Engineer: The target is a ladderlectin-like protein from Percomorphaceae, and this sequence may be just one domain of it: MIGASKAQEIVCPEGWTRFQGRCYYYNTEALTWPEADANCAGLEASLVSIHSPQEYTFLFQQVPVNGISATWLGGFYLEGEWMWLDGSWFYQGFFAEPSPYNTNPCLSVFSSDGWINYNCNQYFPSFCVKAALSHTGQTE

The starting design is an 89-residue helical minibinder: MKTLKELLKELRGVLSPRQRFLIFLVAAELIPESAMDYVKEQAEIIKKKSPEALKEILEYVKYIAEKSGDERAKEEYEAIKEVYEKKKQ

A model of the two together, with the target as the first chain:
């Protein structure tokens, strides 16, 4: 039972950035998509599923502007449709120049270019997301 | 033998979107060894919900391993088989 003032103390772990009640982590280690998925799970998090233009803009601002590397997200193509890991609706309108989906079913973001899909064996940094800690409710 | 599409459609009520995509990646031989422990963790979750679902997945992965002859596909099969055959822990 935590009062409203305690709920406003949403805290992210060191190295994570808060946005709208969630904590985001940019993992600079280049991993394949399934390795990135496993890594986020090991942090009790998930590869990012994006639910709004505001969230997209926030994450885009976190990607290095050098433009050399894409960043893995929690989107994937399966059975004729793009999906997010959390099952939420996938908006395809942010694709800049999509590659064939069947051979490139893993989703990334590339600097200011929007969604870019790649084969899942590419090695990229990744975004993890988890719910922000509401102070004392997370631990024991 | 069921196609991957038929398998995933049949198991839709049991499998999460993540689990369905991971099965696709296993079938495509795109799971690196470093992610195999994670795949086994997901197999344990599936088994707890429906051992029958994991059995069907295992039979499909066995078929892929036999068809390809690829060592990674065999390793994927053996890892999932280990989860399925484990009695308790």
């Amino acid at each position: 039972m935590i009062g409203a003032s305690k709920a406003q103390e949403i805290v992210c772990p060191e190295g994570w950035t808060r946005f709208q009640g969630r904590c985001y982590y940019y993992n600079t280690e280049a991993l394949t998509w399934p390795e990135a998925d496993a890594n986020c799970a090991g942090l009790e998090a998930s590869l990012v599923s994006i639910h709004s233009p505001q969230e997209y803009t926030f994450l885009f601002q976190q990607v290095p502007v050098n433009g050399i590397s894409a960043t893995w997200l929690g989107g994937f193509y399966l059975e004729g449709e793009w999906m997010w890991l959390d099952g939420s609706w996938f908006y395809q309108g942010f694709f800049a120049e999509p590659s064939p989906y069947n051979t490139n079913p893993c989703l990334s973001v590339f600097s200011s270019d929007g969604w870019i899909n790649y084969n899942c064996n590419q090695y990229f940094p990744s975004f993890c997301v988890k719910a922000a800690l509401s102070h004392t409710g997370q631990t024991e | 033998m069921k196609t991957l599409k038929e398998l995933l459609k049949e198991l839709r009520g049991v499998l999460s979107p993540r689990q369905r995509f991971l099965i696709f990646l296993v079938a495509a031989e795109l799971i690196p060894e470093s992610a195999m422990d994670y795949v086994k963790e997901q197999a344990e979750i599936i088994k707890k919900k429906s051992p029958e679902a994991l059995k069907e997945i295992l039979e499909y992965v066995k078929y892929i391993a036999e068809k390809s002859g690829d060592e990674r596909a065999k390793e994927e099969y053996e890892a999932i088989k280990e989860v399925y055959e484990k009695k308790k822990q």

What is the site like?

Analyst: The target offers nonpolar surface at W33, P34, F76, L78, L85, P105, C106 and C120, along with the acidic E35, D37 and E79 and the polar S46. All structures and binding outcomes here are computed estimates, and none has been measured.

Engineer: Each mutant is built on the best design so far, the parent. In the starting binder, R18 forms a salt bridge with target D37, hydrogen-bonds to S46 and rests on L85. Binder L25 lies against target W33, P34 and C120, binder L30 grazes target P34 and N121, and binder A35 meets target P34 and E35. Estimate whether R18Q+L25R+L30M+A35I improves, impairs or maintains binding.

Analyst: It likely impairs binding severely, and the mutant cannot be placed reliably on the target. Losing a salt bridge and putting a charge against nonpolar surface are both plausible causes, but no mutation is isolated.

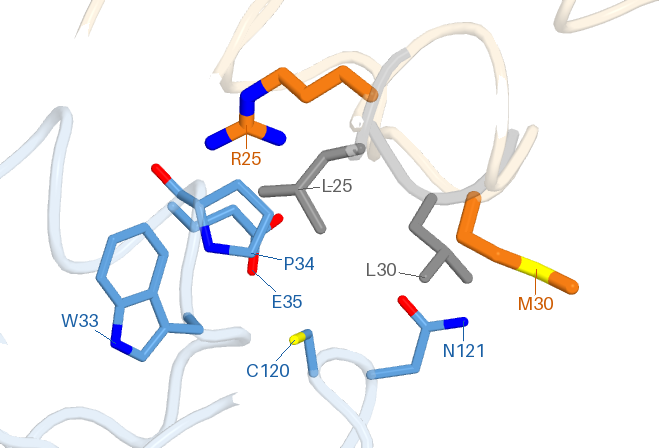
L25R and L30M overlaid on the parent's pose near target W33, P34 and C120, with old side chains gray, new ones orange and target residues blue. In every panel, a dashed line is a polar contact in that particular model; the discussion ignores those that don't recur across predictions.

Engineer: Binder F21 nestles among target W33, F76, P105 and C106. Binder L22 brushes target D37, and binder P32 sits against target P34 and E35. Tell me whether F21L+L22K+P32W binds better or worse than the parent.

Analyst: Far worse, by prediction, with no dependable bound arrangement. Leucine may underfill the space the phenyl ring occupies, or tryptophan may crowd the loop contact.

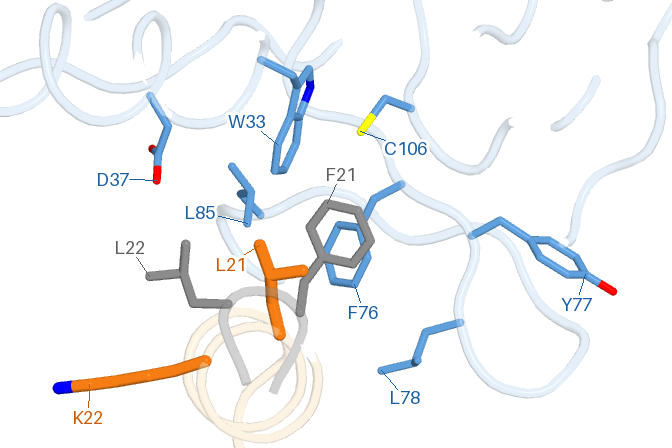
F21L and L22K, with target residues including W33, D37, F76 and C106.

Engineer: Binder R20 skims target L78 and M83, and binder P32 meets target P34 and E35. Binder Y38 hydrogen-bonds to target D37 and lies along D37, A38 and A41. Describe the change in predicted affinity from R20E+P32H+Y38L.

Analyst: Predicted affinity falls sharply, and the placement is uncertain. Leucine cannot supply the side-chain hydrogen bond, and glutamate brings negative charge toward an acidic site. Either could matter, as could losing the loop proline.

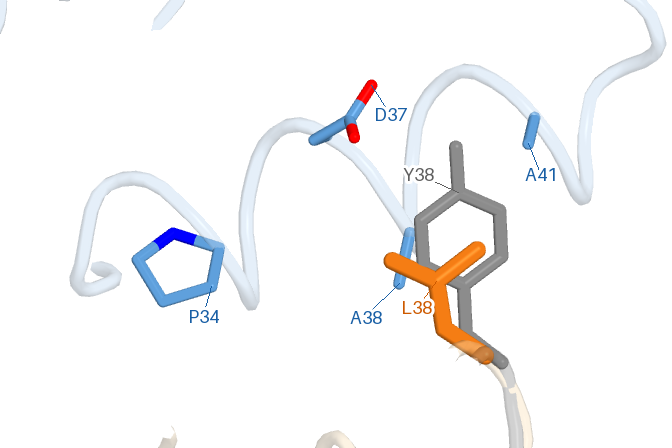
Y38L overlaid on the parent's pose beside target P34, D37, A38 and A41.

Engineer: Take that same tyrosine in helix 3, bonded to target D37. Is Y38H alone an upgrade?

Analyst: Yes, a predicted upgrade, and it becomes the parent. Binder H38 keeps the hydrogen bond and the contact with target D37 and A38, but no longer reaches A41. Binder I31 also leaves target P34. A compact polar ring may fit this helix face more comfortably, though the contacts alone don't explain the gain.

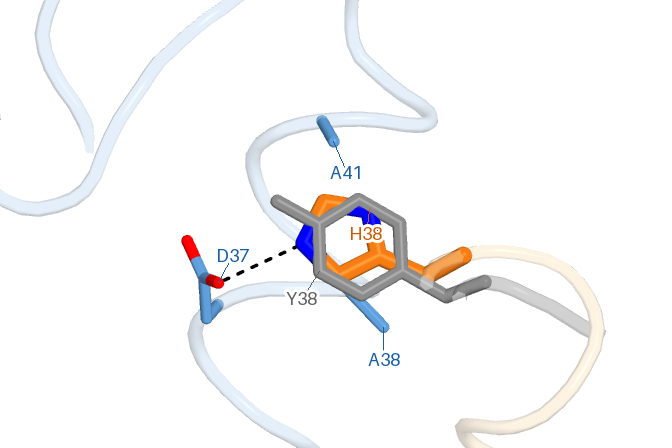
Y38H beside target D37, A38 and A41.

Engineer: Binder L4, in helix 1, just reaches target E79. Good or bad for binding: L4E?

Analyst: Bad, in the prediction. The glutamate only grazes target L78, and a new salt bridge from binder R12 to target E79 apparently doesn't compensate. An acid so near E79 may be repelled.

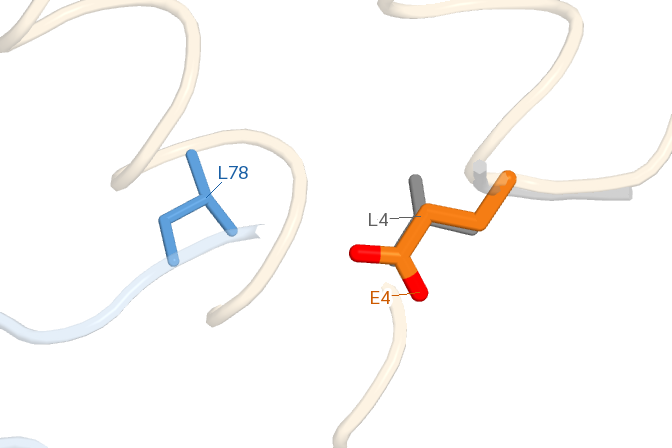
L4E beside target L78.

Engineer: Binder M36, in helix 3, has no lasting contact with the target. Estimate whether M36R improves, impairs or maintains binding.

Analyst: It likely maintains binding. Arginine also stays clear of the target, which probably explains the indifference. The parent keeps methionine.

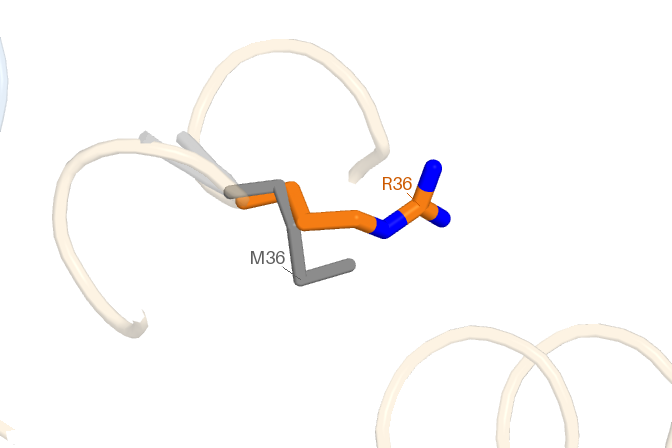
M36R, with no target residue close enough to draw.

Engineer: Binder R20 skims target L78 and M83, binder F24 rests on target L78 and P105, and binder L30 grazes target P34 and N121. Does R20K+F24Y+L30E bind better or worse than the parent?

Analyst: Much worse, as modelled, and there is no trustworthy pose to inspect. The new hydroxyl or the added negative charge in the loop could be responsible, but this mutant cannot separate the mutations.

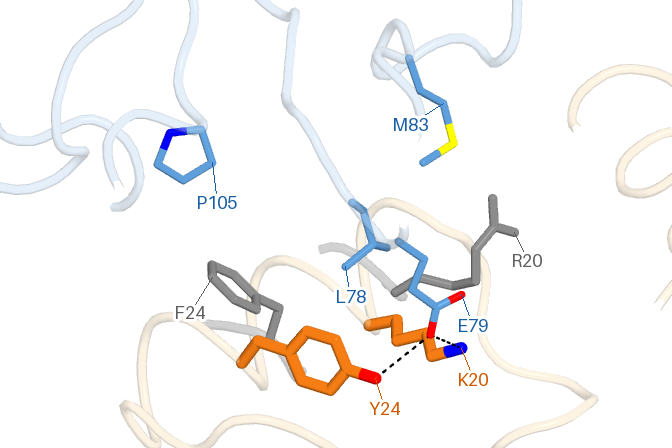
F24Y and R20K with target L78, E79, M83 and P105.

Engineer: Binder K5 brushes target E79, and binder P17 sits on target F76. Binder L25 covers target W33, P34 and C120, while binder L30 lies at the edge of target P34 and N121. How does predicted affinity change with K5H+P17A+L25M+L30I?

Analyst: It drops steeply, and no reliable docking emerges. Even fairly conservative swaps alter shape and flexibility, so together they may spoil a close nonpolar fit.

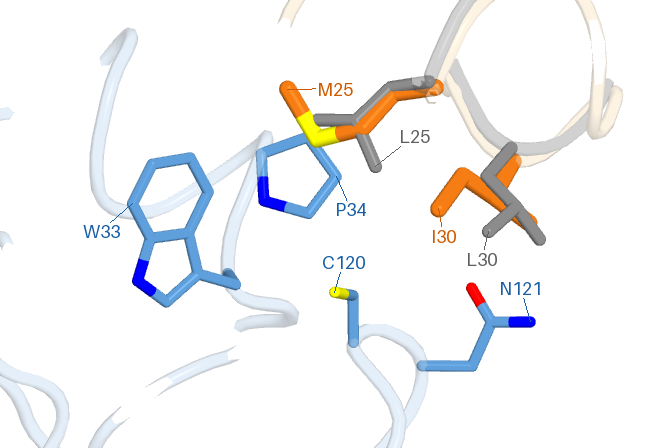
L25M and L30I with target W33, P34, C120 and N121.

Engineer: Binder R18, in helix 2, pairs with target D37, hydrogen-bonds to S46 and leans on L85. Is R18G an upgrade?

Analyst: No, a large predicted downgrade. Glycine only skims target F76 and L85. Binder R12 gains a salt bridge to target E79 and binder F21 reaches target L78, yet these don't seem to replace arginine's polar bonds. Glycine may also loosen the helix.

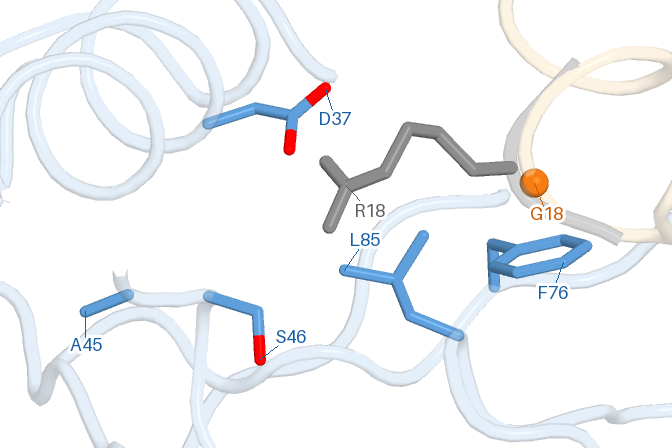
R18G with target D37, A45, S46, F76 and L85.

Engineer: Binder L8, in helix 1, lies against target L78 and E79. Good or bad for binding: L8M?

Analyst: Predicted to be bad. Methionine keeps the contact with target E79 but loses L78, which suggests that branched leucine fits that nonpolar neighbor better.

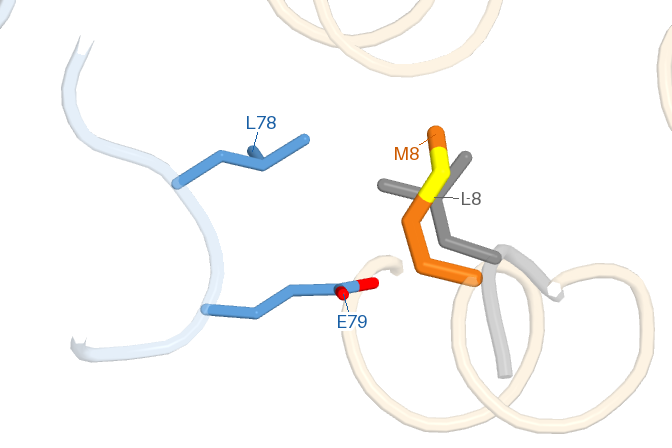
L8M beside target L78 and E79.

Engineer: Binder L11 and S68, in helices 1 and 4, make no consistent target contact. Binder R20 still skims target L78 and M83, and binder F24 rests on target L78 and P105. Estimate the effect of L11Y+R20K+F24Y+S68T on binding.

Analyst: It likely improves binding, and all four mutations enter the parent. Binder Y24 keeps target L78 and P105, binder K20 brushes only L78, and binder Y11 and T68 stay off the interface. The contacts don't reveal the source of the gain. Since R20K+F24Y is tolerated here, suspicion for the earlier loss shifts toward L30E.

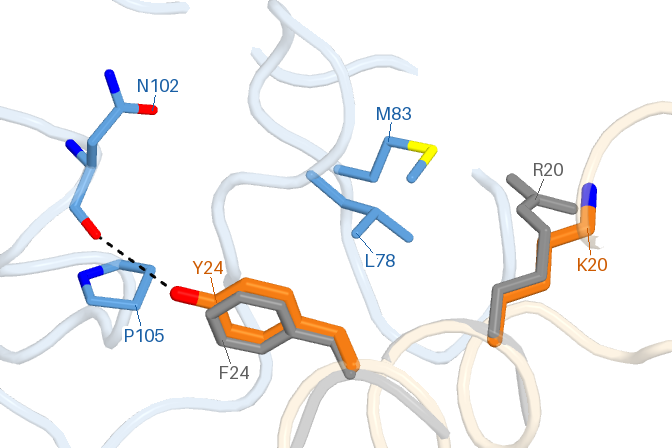
F24Y and R20K with target L78, M83, N102 and P105.

Engineer: Binder L30, in the loop after helix 2, lightly contacts target P34 and N121. Tell me whether L30E alone leaves binding better or worse.

Analyst: Far worse, by prediction, with no convincing placement. The glutamate joins binder E29 and E33 in an acidic stretch, which might strain the loop or be repelled by target E35 and D37.

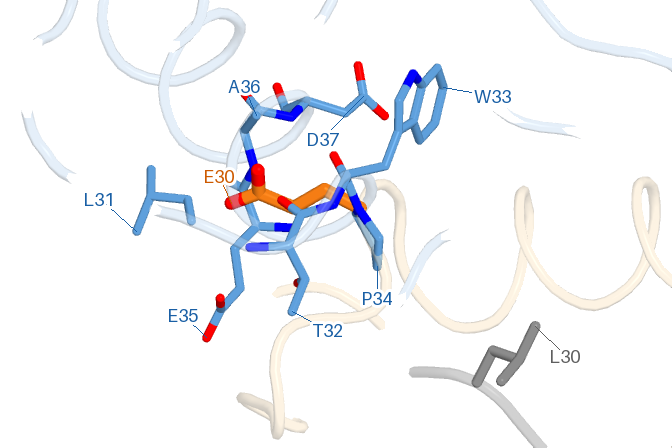
L30E overlaid on the parent's pose near target residues L31 through D37.

Engineer: Binder E33, in helix 3, doesn't regularly touch the target. Describe the change in predicted affinity from E33S.

Analyst: Predicted affinity holds steady, so the parent is unchanged. Serine finds no partner either, and this charge seems to matter little on its own.

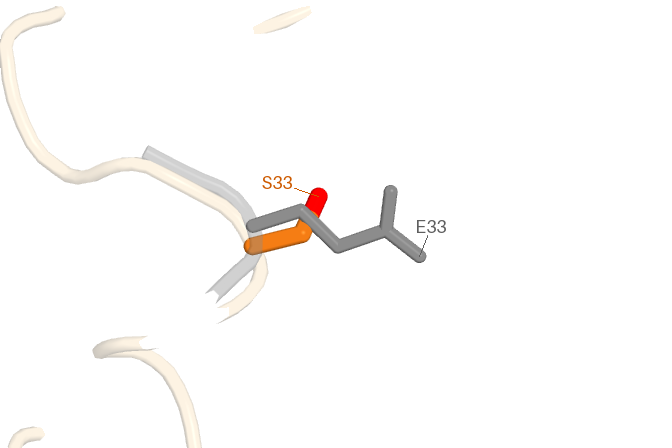
E33S, with no target residue within drawing range.

Engineer: Binder A53, in helix 4, is also off the interface. Is A53V an upgrade?

Analyst: No, a predicted downgrade. Valine makes no steady contact either, so the interface offers no explanation. Its bulk and weaker preference for helices may disturb the binder's own fold.

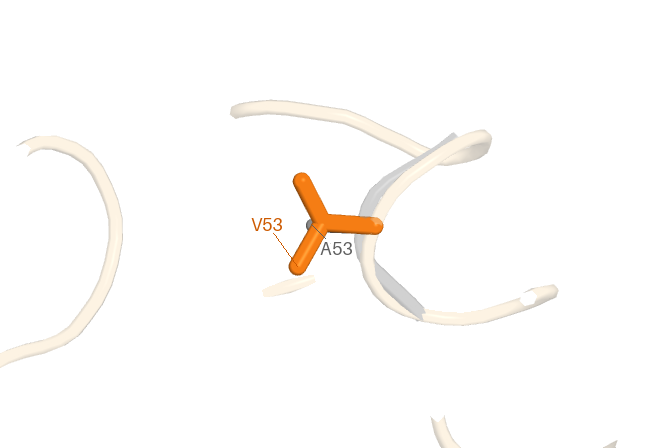
A53V, with no target residue near enough to show.

Engineer: Binder E29 and E33 have no stable target partners, and binder L30 grazes target P34 and N121. Good or bad for binding: E29G+L30E+E33S?

Analyst: Good, as predicted, and this becomes the parent. Binder E30 lightly touches target P34, C120 and N121, binder G29 and S33 stay clear, and binder K5 eases away from target E79. L30E alone is strongly unfavorable and E33S alone is neutral, so context matters. Removing the neighboring acids may make the new charge tolerable, or glycine may let the loop adjust. E29G is not isolated, so it cannot take the credit.

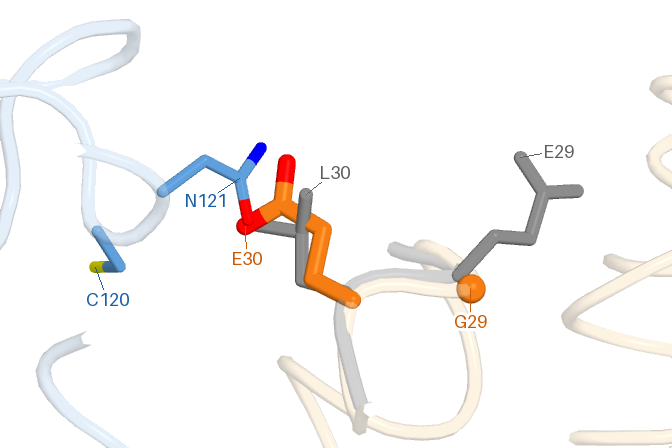
L30E and E29G with target C120 and N121.

Engineer: Binder L8 rests on target L78, which binder K20 also skims, and binder L22 brushes target D37. Estimate whether L8P+K20L+L22I improves, impairs or maintains binding.

Analyst: It likely impairs binding greatly, and the bound position becomes uncertain. Proline within helix 1 is the natural suspect because it breaks backbone hydrogen bonding, though the other mutations may contribute.

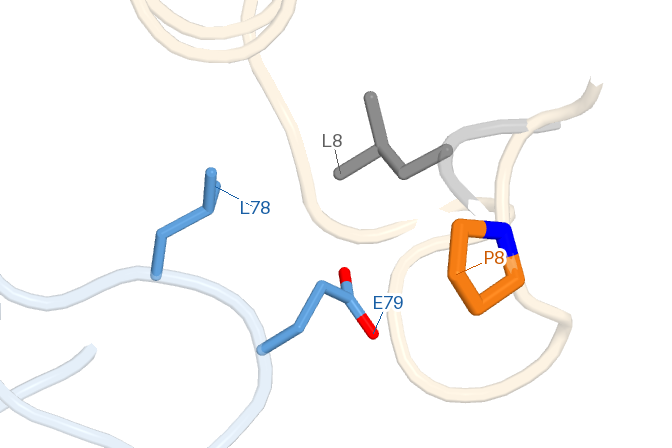
L8P overlaid on the parent's pose beside target L78 and E79.

Engineer: In this parent, binder R18 lies against target D37 and L85, with its salt bridge to D37 and hydrogen bond to S46. Does R18V bind better or worse?

Analyst: Much worse, in the prediction. Valine holds no lasting contact. Binder P17 also loses target L85, binder S34 no longer rests against target E35, and binder A35 loses target P34. Together with the glycine result, this suggests that arginine's reach and charge help seat the whole binder.

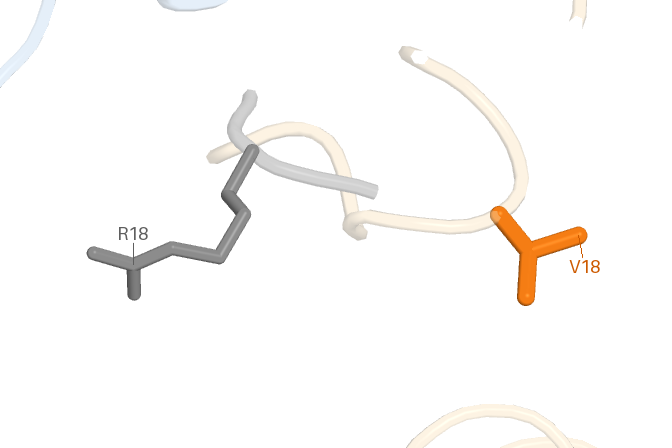
R18V, with the parent overlaid on the mutant's pose and no target residue close enough to draw.

Engineer: Binder K5, in helix 1, makes only glancing contact with target E79. What happens to predicted affinity with K5L?

Analyst: It stays about level, and the mutation is not kept. Leucine settles against target E79, perhaps trading a weak charge attraction for a little packing.

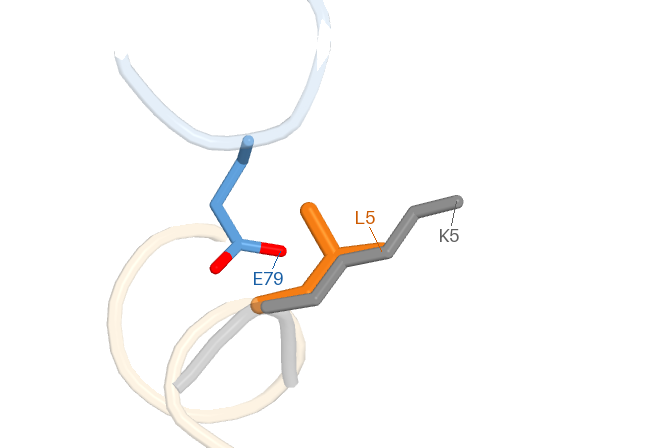
K5L beside target E79.

Engineer: Which design is best overall?

Analyst: The one carrying L11Y+R20K+F24Y+E29G+L30E+E33S+Y38H+S68T. It is predicted to bind far better than the start, and its interface is modelled with confidence.

Its sequence is: MKTLKELLKEYRGVLSPRQKFLIYLVAAGEIPSSAMDHVKEQAEIIKKKSPEALKEILEYVKYIAEKTGDERAKEEYEAIKEVYEKKKQ

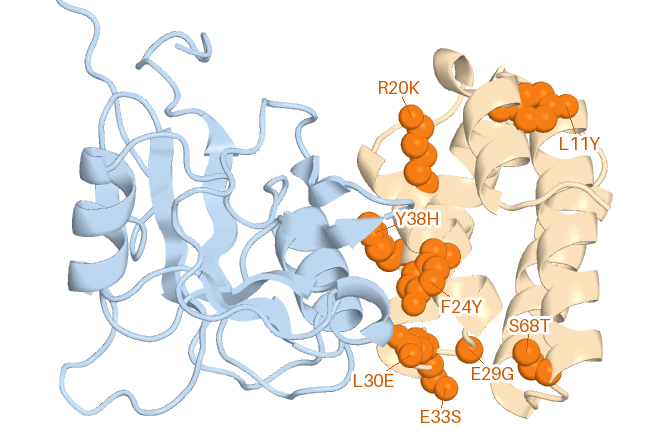
The whole final complex, with the target pale blue, the binder pale orange and side chains that differ from the start as orange spheres.

Engineer: What does this target want from a binder?

Analyst: The predictions favor arginine at binder position 18, reaching target D37 and S46 while lying on L85. Around it, helix 2 supplies nonpolar surface. Binder P17 meets target F76 and L85, binder F21 sits among target W33, F76, L78, P105, C106 and C120, binder Y24 covers target L78, and binder L25 meets target W33 and C120. Those positions change only in combinations, so their individual needs are less certain.

On one flank, the predictions favor leucine at binder position 8 against target L78, and leucine over glutamate at position 4 beside target E79. On the other, they favor histidine at binder position 38, hydrogen-bonded to target D37, with the binder's compact P32, S34 and A35 along target P34 and E35.

They argue against replacing binder R18 with a short uncharged residue, enlarging A53 to valine, or adding E30 while both E29 and E33 remain. More tentatively, they also argue against proline within helix 1, a smaller side chain at position 21 and a charge at position 25.